Redesigning a minibinder against glucosamine--fructose-6-phosphate aminotransferase

The target is a bacterial glucosamine--fructose-6-phosphate aminotransferase, possibly a single domain of it.

Target sequence: MLTLNKSLESWDTTEFKKVIKAELENLAKGTLPLQQATNQGGIVDDTNISALINHCSENETSMQIKVGIFFNEIVAGCNCDDDPASDNTYCELLVNIDKSSAETTFALI
Starting binder sequence: SDDMVKMLVYLAKLLADDPELHRKISRIVRERRKVKTEKEKEQFGKTYGAELEQIGKQMKERGKSDKAQRLMEDILVQLQ

Structure prediction before any mutation:
């Protein structure tokens, strides 16, 4: 079960966007569902993502955050050079945080 | 590390098929790269916000992709 405890604790503060951005950017590799967001069928490189907080809303039980994610897509085999090509890519995720448990889910938009 | 530059550069890439709009965004990218302080970021929004809104209207009128239109909306939100 993934939880964003610091983000939940900061929800009603002016620091929320800074806190959730930091928690998202520090998630373990492979946590975000980025494979379906690639443009060229390449390999996801999520070691240095950038998260942008585009919209925040809530209901009685949860918070919903629309987040933009910049990540790199590694495309190999099309270049005769030794180095793979890296392409910066953007997608949007809907982040849902349960207010009682901090349980967090992600969906590509 | 400036997230606004990343967004604007990616928008320019998505507009590569429209030389007029690409040129407008590319100029705005160059101006954003000069921005260093939080006060300059606020001034950037005041200076370029209306032009970016107009570009967004042109993108919608010209039928640019949903991805490009959503990215422009996100850019405008971040300038608020």
């Amino acid at each position: 079960m993934l939880t964003l405890n610091k983000s939940l604790e900061s929800w009603d503060t002016t620091e929320f966007k800074k806190v959730i951005k930091a928690e998202l950017e520090n998630l373990a590799k492979g946590t975000l569902p980025l494979q379906q967001a690639t443009n060229q069928g390449g390999i996801v490189d999520d070691t240095n993502i950038s998260a942008l907080i585009n919209h925040c809303s809530e209901n009685e039980t949860s918070m919903q955050i629309k987040v933009g994610i910049f990540f790199n897509e590694i495309v190999a085999g099309c270049n005769c050079d030794d180095d793979p090509a890296s392409d910066n890519t953007y997608c949007e995720l809907l982040v849902n945080i349960d207010k009682s448990s901090a349980e967090t889910t992600f969906a590509l938009i | 590390s400036d997230d606004m530059v990343k967004m604007l550069v990616y928008l320019a890439k998505l507009l590569a098929d429209d030389p007029e709009l690409h040129r407008k965004i590319s100029r705005i990218v160059r101006e954003r790269r000069k921005v260093k302080t939080e006060k300059e970021k606020e001034q950037f929004g005041k200076t370029y916000g209306a032009e970016l809104e107009q570009i967004g209207k042109q993108m919608k009128e010209r039928g640019k992709s949903d991805k490009a239109q959503r990215l422009m909306e996100d850019i405008l939100v971040q300038l608020q």

Every structure and binding outcome below is computed by a structure prediction model; none is measured.

Problem: The first variant carries four swaps, D3Y + K6T + Y10V in the binder's helix 1 and D74H in its helix 4. How does it compare with the starting design, the first parent?

Solution: It is a poorer predicted binder, so the parent stays. In the parent, Asp3 forms a salt bridge with target Lys21, Lys6 hydrogen-bonds to target Ser50, and Tyr10 and Asp74 both reach target Tyr90. The model cannot place the variant with confidence, so its new contacts are unknown. Losing the negative charge opposite Lys21 probably hurts, but the four swaps are not separated.

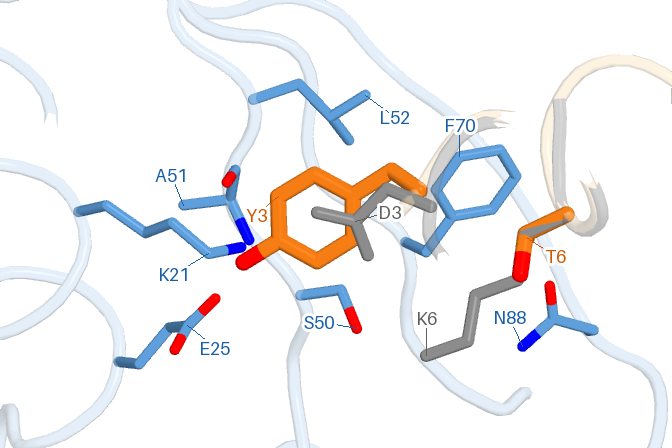
D3Y and K6T near target Lys21, Ser50, Leu52 and Phe70, with the old side chains gray, the new ones orange, the target's residues blue, and the variant laid onto the earlier design's pose. The close-ups each come from a single predicted structure, whose polar contacts are dashed; the text goes by what most predictions agree on, which may be fewer bonds.

Problem: Binder residue 71 sits in helix 4. What does L71Y do on its own?

Solution: L71Y is predicted to be strongly advantageous, and it joins the parent. Leu71 packs on target Tyr90 alone, whereas Tyr71 packs on both Phe70 and Tyr90 of the target. The larger aromatic ring likely covers more of this aromatic patch. As the only swap, it earns the credit in this background.

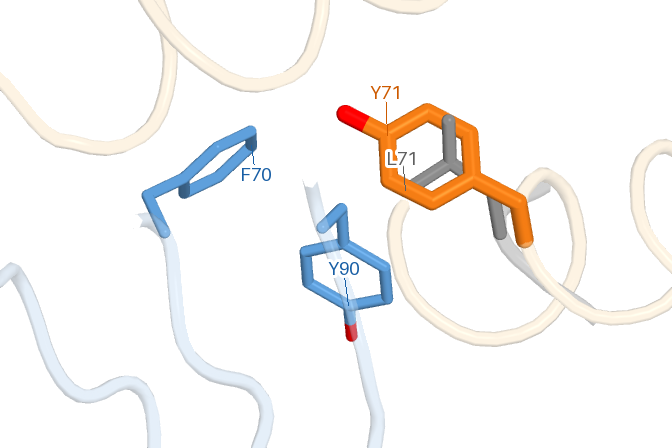
L71Y beside target Phe70 and Tyr90.

Problem: Q43E lies in the binder's helix 3 and L79I near the end of helix 4. What happens when the two are made together?

Solution: The pair makes a better predicted binder, and both swaps are kept. Neither position has a steady contact with the target before or after, so the contacts do not explain the gain, and it cannot be assigned to one swap.

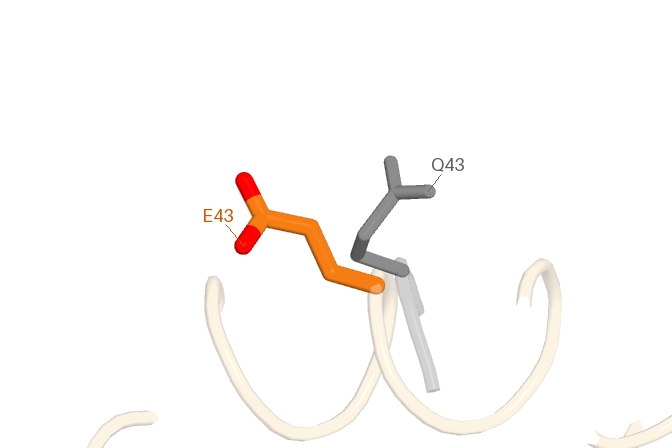
Q43E, with no target residue close enough to be drawn.

Problem: The next variant combines K6L + K13A in helix 1 with K67Q + Y71P in helix 4. How does it fare?

Solution: It is a far poorer predicted binder, and the parent is unchanged. There, Lys13 forms a salt bridge with target Asp87 and hydrogen-bonds to the backbone of target Asn88, Lys67 hydrogen-bonds to target Asn39, and Tyr71 covers Phe70 and Tyr90. The variant has no reliable placement. Alanine cannot replace the charge of Lys13, a likely part of the loss, and proline often disrupts helices.

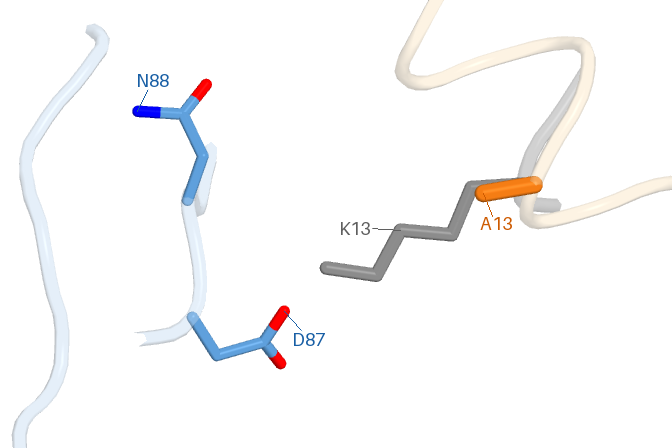
K13A near target Asp87 and Asn88, with the variant laid onto the earlier design's pose.

Problem: What follows from K6S in helix 1 together with Y71I + V77N + Q78H in helix 4?

Solution: This combination is predicted to be severely damaging, and none of it is carried forward. In the parent, Val77 packs on target Asn54, while Gln78 packs on Leu52 and hydrogen-bonds to Asn54 and to the backbone of Ile53. No dependable pose shows what replaces these contacts. Ile71 lacks the aromatic ring of Tyr71, which may contribute, but the swaps cannot be told apart.

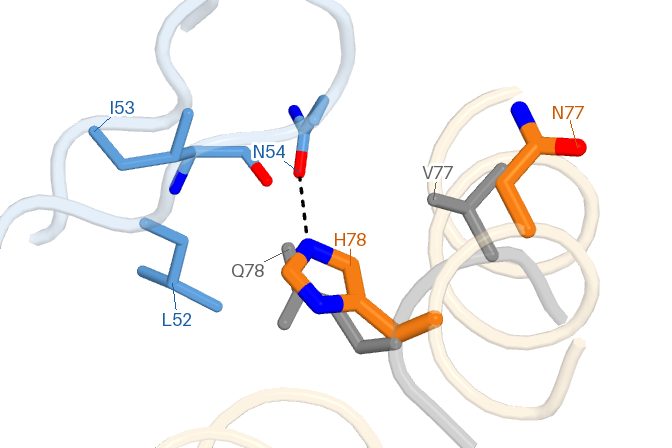
V77N and Q78H near target Leu52, Ile53 and Asn54.

Problem: How does K13L in helix 1 combine with Y71N + D74N + V77I in helix 4?

Solution: The result is a far poorer predicted binder, so the parent stands. Its Asp74 hydrogen-bonds to target Asn54 and Tyr90 but also lies close to target Glu92, which has the same charge. Asn74 would remove that clash of charges, yet the whole variant loses its confident placement. Leu13, being uncharged, cannot keep the salt bridge to Asp87, a plausible share of the damage.

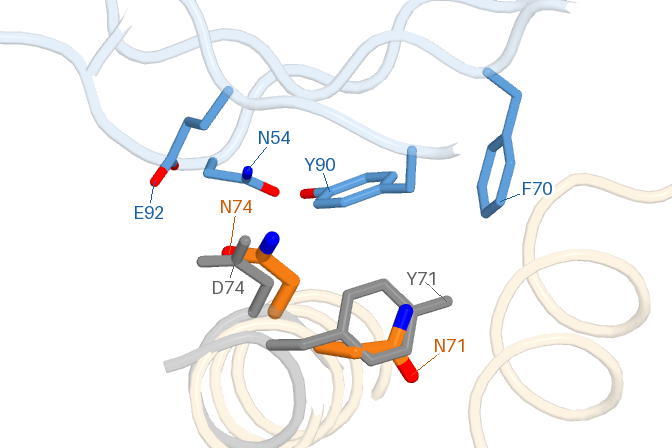
Y71N and D74N near target Asn54, Phe70, Tyr90 and Glu92, with the variant laid onto the earlier design's pose.

Problem: The next variant joins I25M in helix 2 to Y71L + D74L + Q78H in helix 4. What changes?

Solution: It is a better predicted binder, and all four swaps enter the parent, returning position 71 to leucine. Leu71 now packs only on target Tyr90, but Leu74 packs on Leu52, Asn54 and Tyr90. His78 keeps its packing on Leu52 and its hydrogen bond to the backbone of Ile53, losing the one to Asn54. Elsewhere, Asp3 gains a hydrogen bond to Ser50 and Tyr10 one to Asn39, while Lys67 trades Asn39 for the backbone of Tyr90. Residue 25 has no steady target contact. Replacing a negative charge near Glu92 with a greasy side chain probably helps, though no variant isolates it.

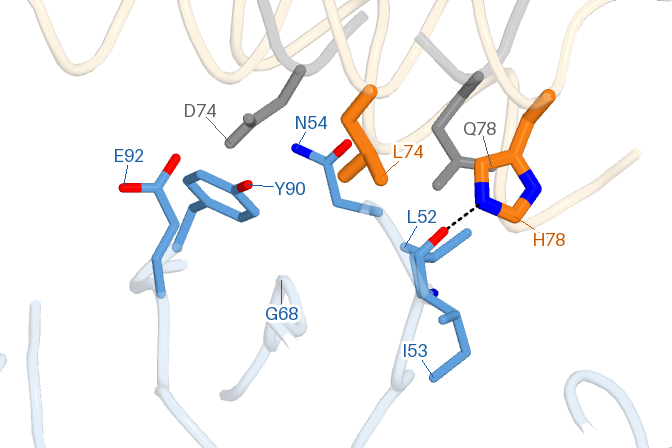
D74L and Q78H near target Leu52, Ile53, Asn54, Tyr90 and Glu92.

Problem: K6R in helix 1 and R70K in helix 4 both preserve positive charge. What is the effect of the pair?

Solution: The pair is predicted to be severely damaging, and the parent remains. Arg6 keeps Lys6's hydrogen bond to target Ser50 and its packing on Phe70, and adds contacts with Asn48 and Asn88. Lys70 still packs on target Glu92 but loses Arg70's salt bridge. Tyr10 also loses its hydrogen bond to Asn39, and Lys67 its contacts with Tyr90. Those losses fit the direction of the result, but its size is not clearly explained.

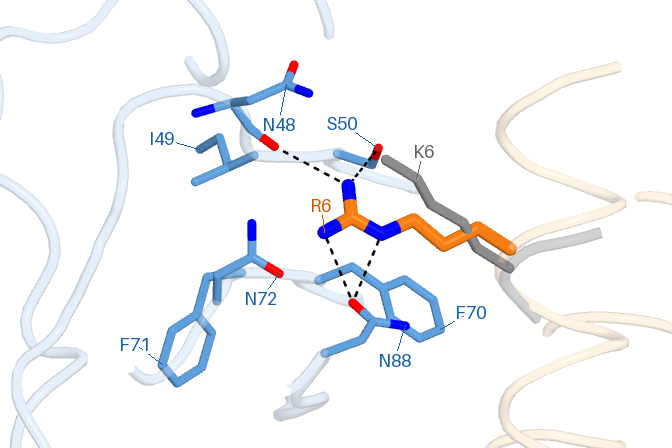
K6R near target Asn48, Ser50, Phe70 and Asn88.

Problem: What if R70K is paired with K6Y instead?

Solution: This too is a far poorer predicted binder, and the parent keeps Lys6 and Arg70. Here the model gives no trustworthy placement at all. Tyr6 gives up the positive charge of Lys6 for a bulky ring, which may suit the site near target Ser50 and Phe70 less well. Since R70K is present both times, neither result isolates position 6.

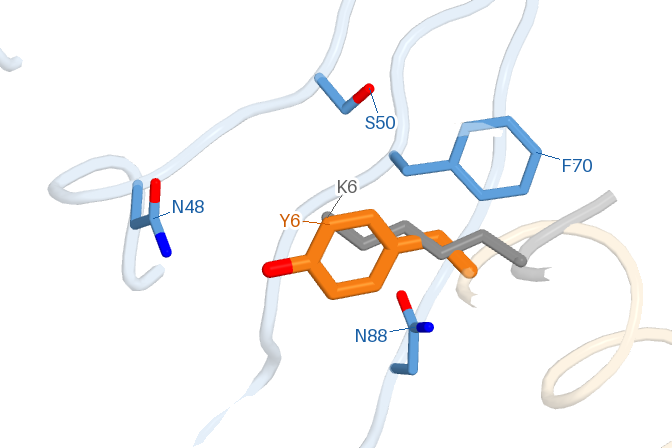
K6Y near target Asn48, Ser50, Phe70 and Asn88.

Problem: R33Q is in helix 2 and R70G in helix 4. How does the variant with both compare?

Solution: It is a better predicted binder, and both swaps are adopted. Gly70 has no side chain to maintain the salt bridge with target Glu92 and makes only slight contact with the target. Meanwhile, binder Glu73 gains a salt bridge with target Lys66, which may compensate. Residue 33 has no steady contact either way, so its share is unknown. The result also suggests that the Glu92 salt bridge is dispensable, at least in this combination.

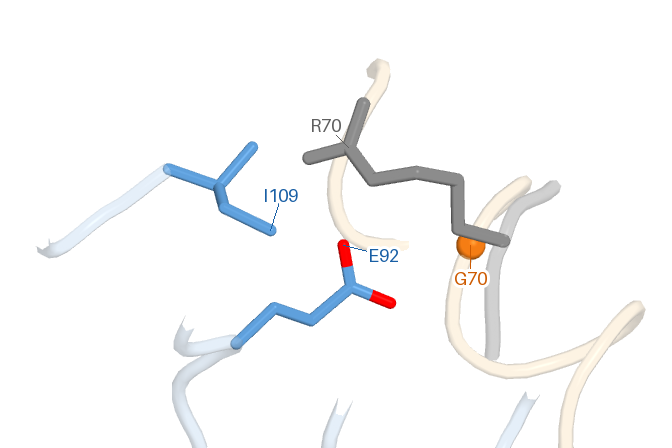
R70G near target Glu92 and Ile109.

Problem: What do R32Y in helix 2 and K46R in helix 3 do together?

Solution: The two swaps are predicted to be tolerated, with binding about level with the parent, which is retained. Neither residue steadily touches the target before or after, which fits the lack of change.

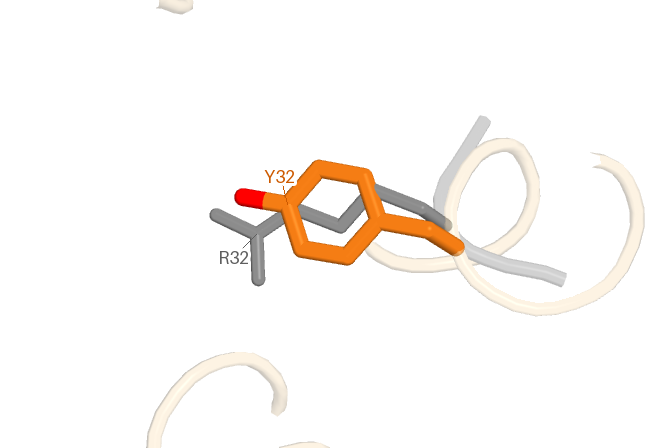
R32Y, with no target residue close enough to be drawn.

Problem: M7Y + Y10H alter helix 1 while L74N + V77Y alter helix 4. What is the outcome?

Solution: The variant is a far poorer predicted binder, and the parent is kept. In it, Met7 packs on target Leu52 and Phe70, Tyr10 packs on Phe70, Thr89 and Tyr90 and hydrogen-bonds to Asn39, and Leu74 covers Leu52, Asn54 and Tyr90. The variant's pose is too uncertain to read. Polar Asn74 is probably a weaker partner for greasy Leu52, but four swaps share the blame.

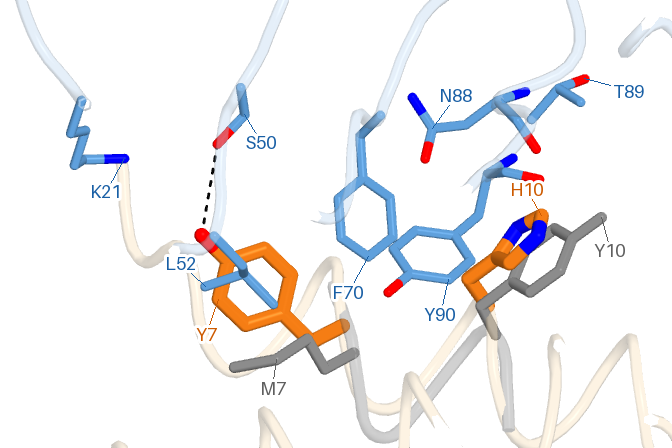
M7Y and Y10H near target Leu52, Phe70, Thr89 and Tyr90.

Problem: How does the parent respond to D3E + K6E + Y10F in helix 1 plus E73R in helix 4?

Solution: The set is predicted to be severely damaging, and no swap is retained. Glu3 keeps the negative charge of Asp3, but K6E and E73R both reverse a charge. Arg73 would face target Lys66, the salt-bridge partner of Glu73, so repulsion is a likely contributor. With no secure placement for the variant, the individual effects stay hidden.

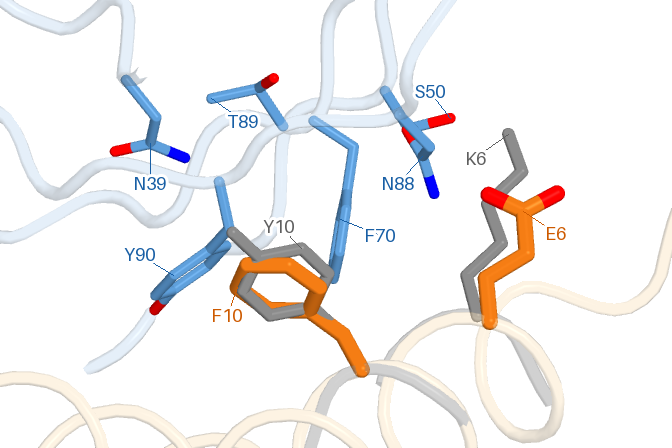
K6E and Y10F near target Asn39, Ser50, Phe70 and Tyr90, with the variant laid onto the earlier design's pose.

Problem: What does H22R in helix 2 do alone?

Solution: H22R is predicted to be tolerated, leaving binding essentially level, and the parent keeps His22. Neither side chain makes steady contact with the target, consistent with so small an effect.

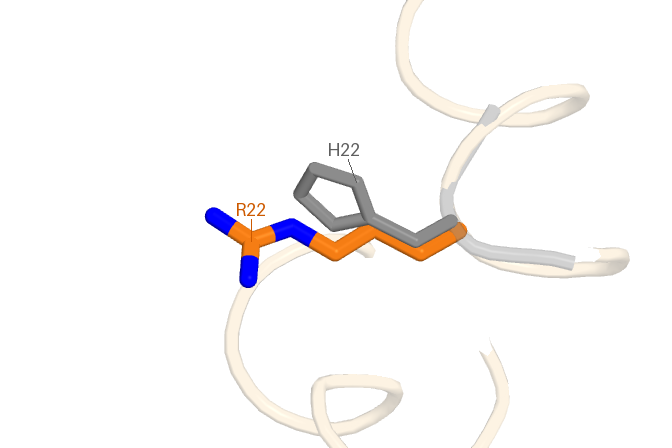
H22R, with no target residue close enough to be drawn.

Problem: L71Y returns, now with H78Y, both in helix 4. What happens in the current parent?

Solution: The pair makes a far poorer predicted binder, so Leu71 and His78 stay. Leu71 packs on target Tyr90, and His78 packs on Leu52 and hydrogen-bonds to the backbone of Ile53. The variant cannot be placed reliably. L71Y was advantageous alone in an earlier parent, where residue 74 was Asp and residue 78 was Gln. Two larger rings may now crowd the site, but H78Y alone could be responsible.

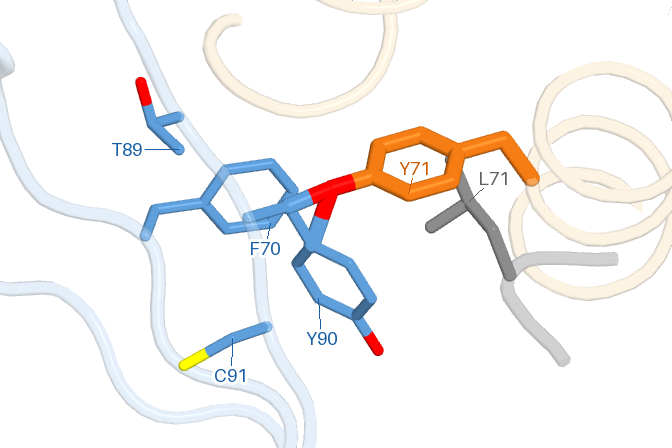
L71Y near target Phe70, Thr89, Tyr90 and Cys91.

Problem: D17G lies in a binder loop and K67H in helix 4. What is their combined effect?

Solution: Together they give a poorer predicted binder, and the parent holds. His67 still packs on target Tyr90 but loses Lys67's hydrogen bond to that residue's backbone, which may account for some of the decline. Residue 17 has no steady target contact, though an effect from D17G cannot be excluded.

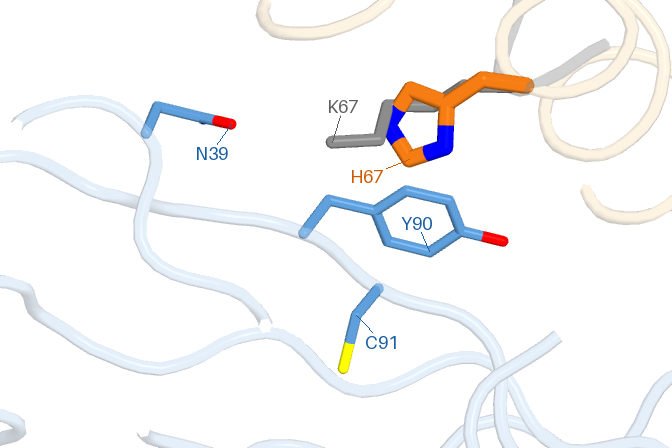
K67H near target Asn39, Tyr90 and Cys91.

Problem: M7A shrinks a side chain in helix 1, and L74F puts a ring in helix 4. How does the variant compare?

Solution: It is a far poorer predicted binder, and neither swap is kept. Ala7 makes only marginal contact with target Leu52 and Phe70, as its small size would suggest. Phe74 holds on to Leu52 but loses Asn54 and Tyr90. Contacts made by Tyr10 with Asn39, and by His78 with Leu52 and Ile53, vanish as well.

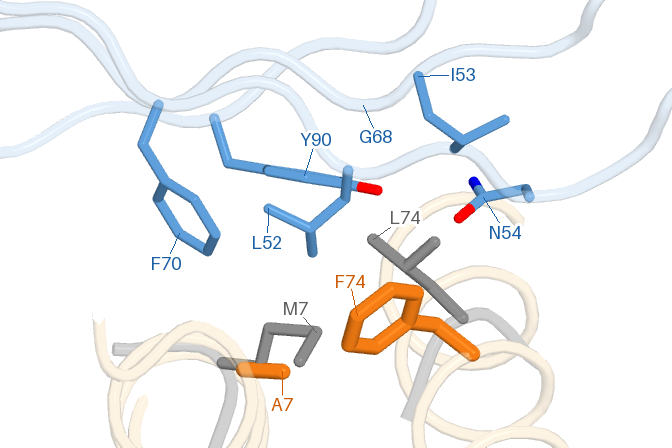
M7A and L74F near target Leu52, Asn54, Phe70 and Tyr90.

Problem: What do K6T in helix 1 and L74Q in helix 4 do as a pair?

Solution: They are predicted to be severely damaging, and the parent is untouched. Thr6 is shorter than Lys6 and uncharged, while Gln74 puts a polar group where Leu74 packs on target Leu52, Asn54 and Tyr90. Either change could weaken the fit, and without a confident pose the two cannot be weighed.

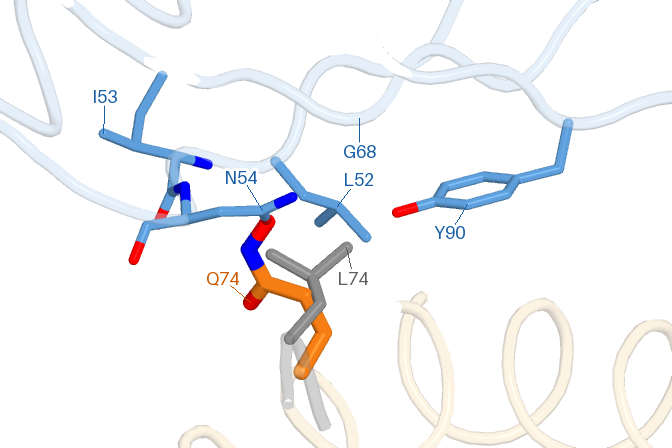
L74Q near target Leu52, Ile53, Asn54 and Tyr90.

Problem: Helix 1 takes K6S + M7V + Y10Q, and helix 4 takes L74Y. What is the result?

Solution: This is a far poorer predicted binder, and the parent again stays as it is. Gln10 lacks the ring with which Tyr10 packs on target Phe70, Thr89 and Tyr90, a likely part of the loss. The model finds no convincing placement, so the other three swaps cannot be judged separately.

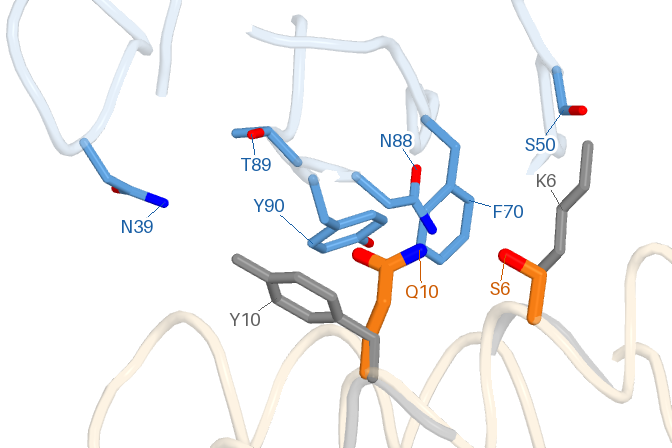
K6S and Y10Q near target Asn39, Ser50, Phe70 and Tyr90, with the variant laid onto the earlier design's pose.

The overall best is therefore the variant that brought in R33Q + R70G. It differs from the starting design by I25M + R33Q + Q43E + R70G + D74L + Q78H + L79I, and is a far better predicted binder than that start.

Final binder sequence: SDDMVKMLVYLAKLLADDPELHRKMSRIVRERQKVKTEKEKEEFGKTYGAELEQIGKQMKERGKSDKAQGLMELILVHIQ

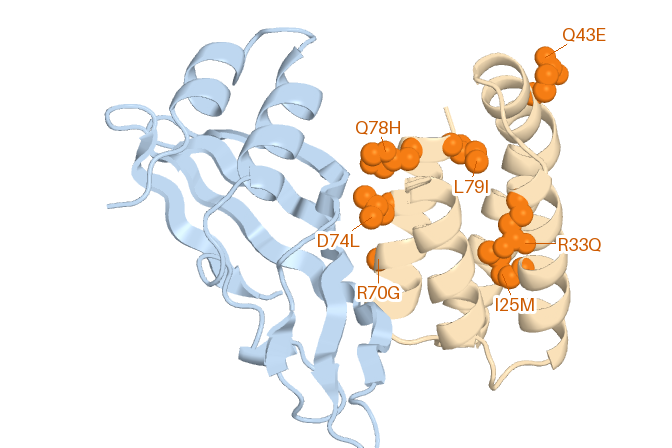
The whole final complex, with the target pale blue, the binder pale orange, and the side chains that differ from the start shown as orange spheres.

What this target wants from a binder, as far as the predictions go, is two helices that combine greasy packing with well-placed charge. In helix 1, they favor Asp3 facing target Lys21, Lys6 at Ser50 and Phe70, Met7 on Leu52 and Phe70, Tyr10 on the Phe70 and Tyr90 patch, and Lys13 facing Asp87. Every variant that changes any of these is predicted to be worse, though always with other swaps alongside. In helix 4, they favor Lys67 and Leu71 at Tyr90, Glu73 facing Lys66, Leu74 over Leu52, Asn54 and Tyr90, and His78 at Leu52 and Ile53. Position 71 depends on its surroundings: Tyr helps alone in an early parent, but fails alongside H78Y later. The predictions advise against polar or aromatic replacements for Leu74, loss of charge at Lys13, and reversed charge at Glu73, all with the same caution about combined swaps. Positions away from the target, such as 22, 32 and 46, appear freer to vary, yet the gain with Q43E + L79I shows that contacts do not explain everything. Whether any of these designs binds in reality remains unknown.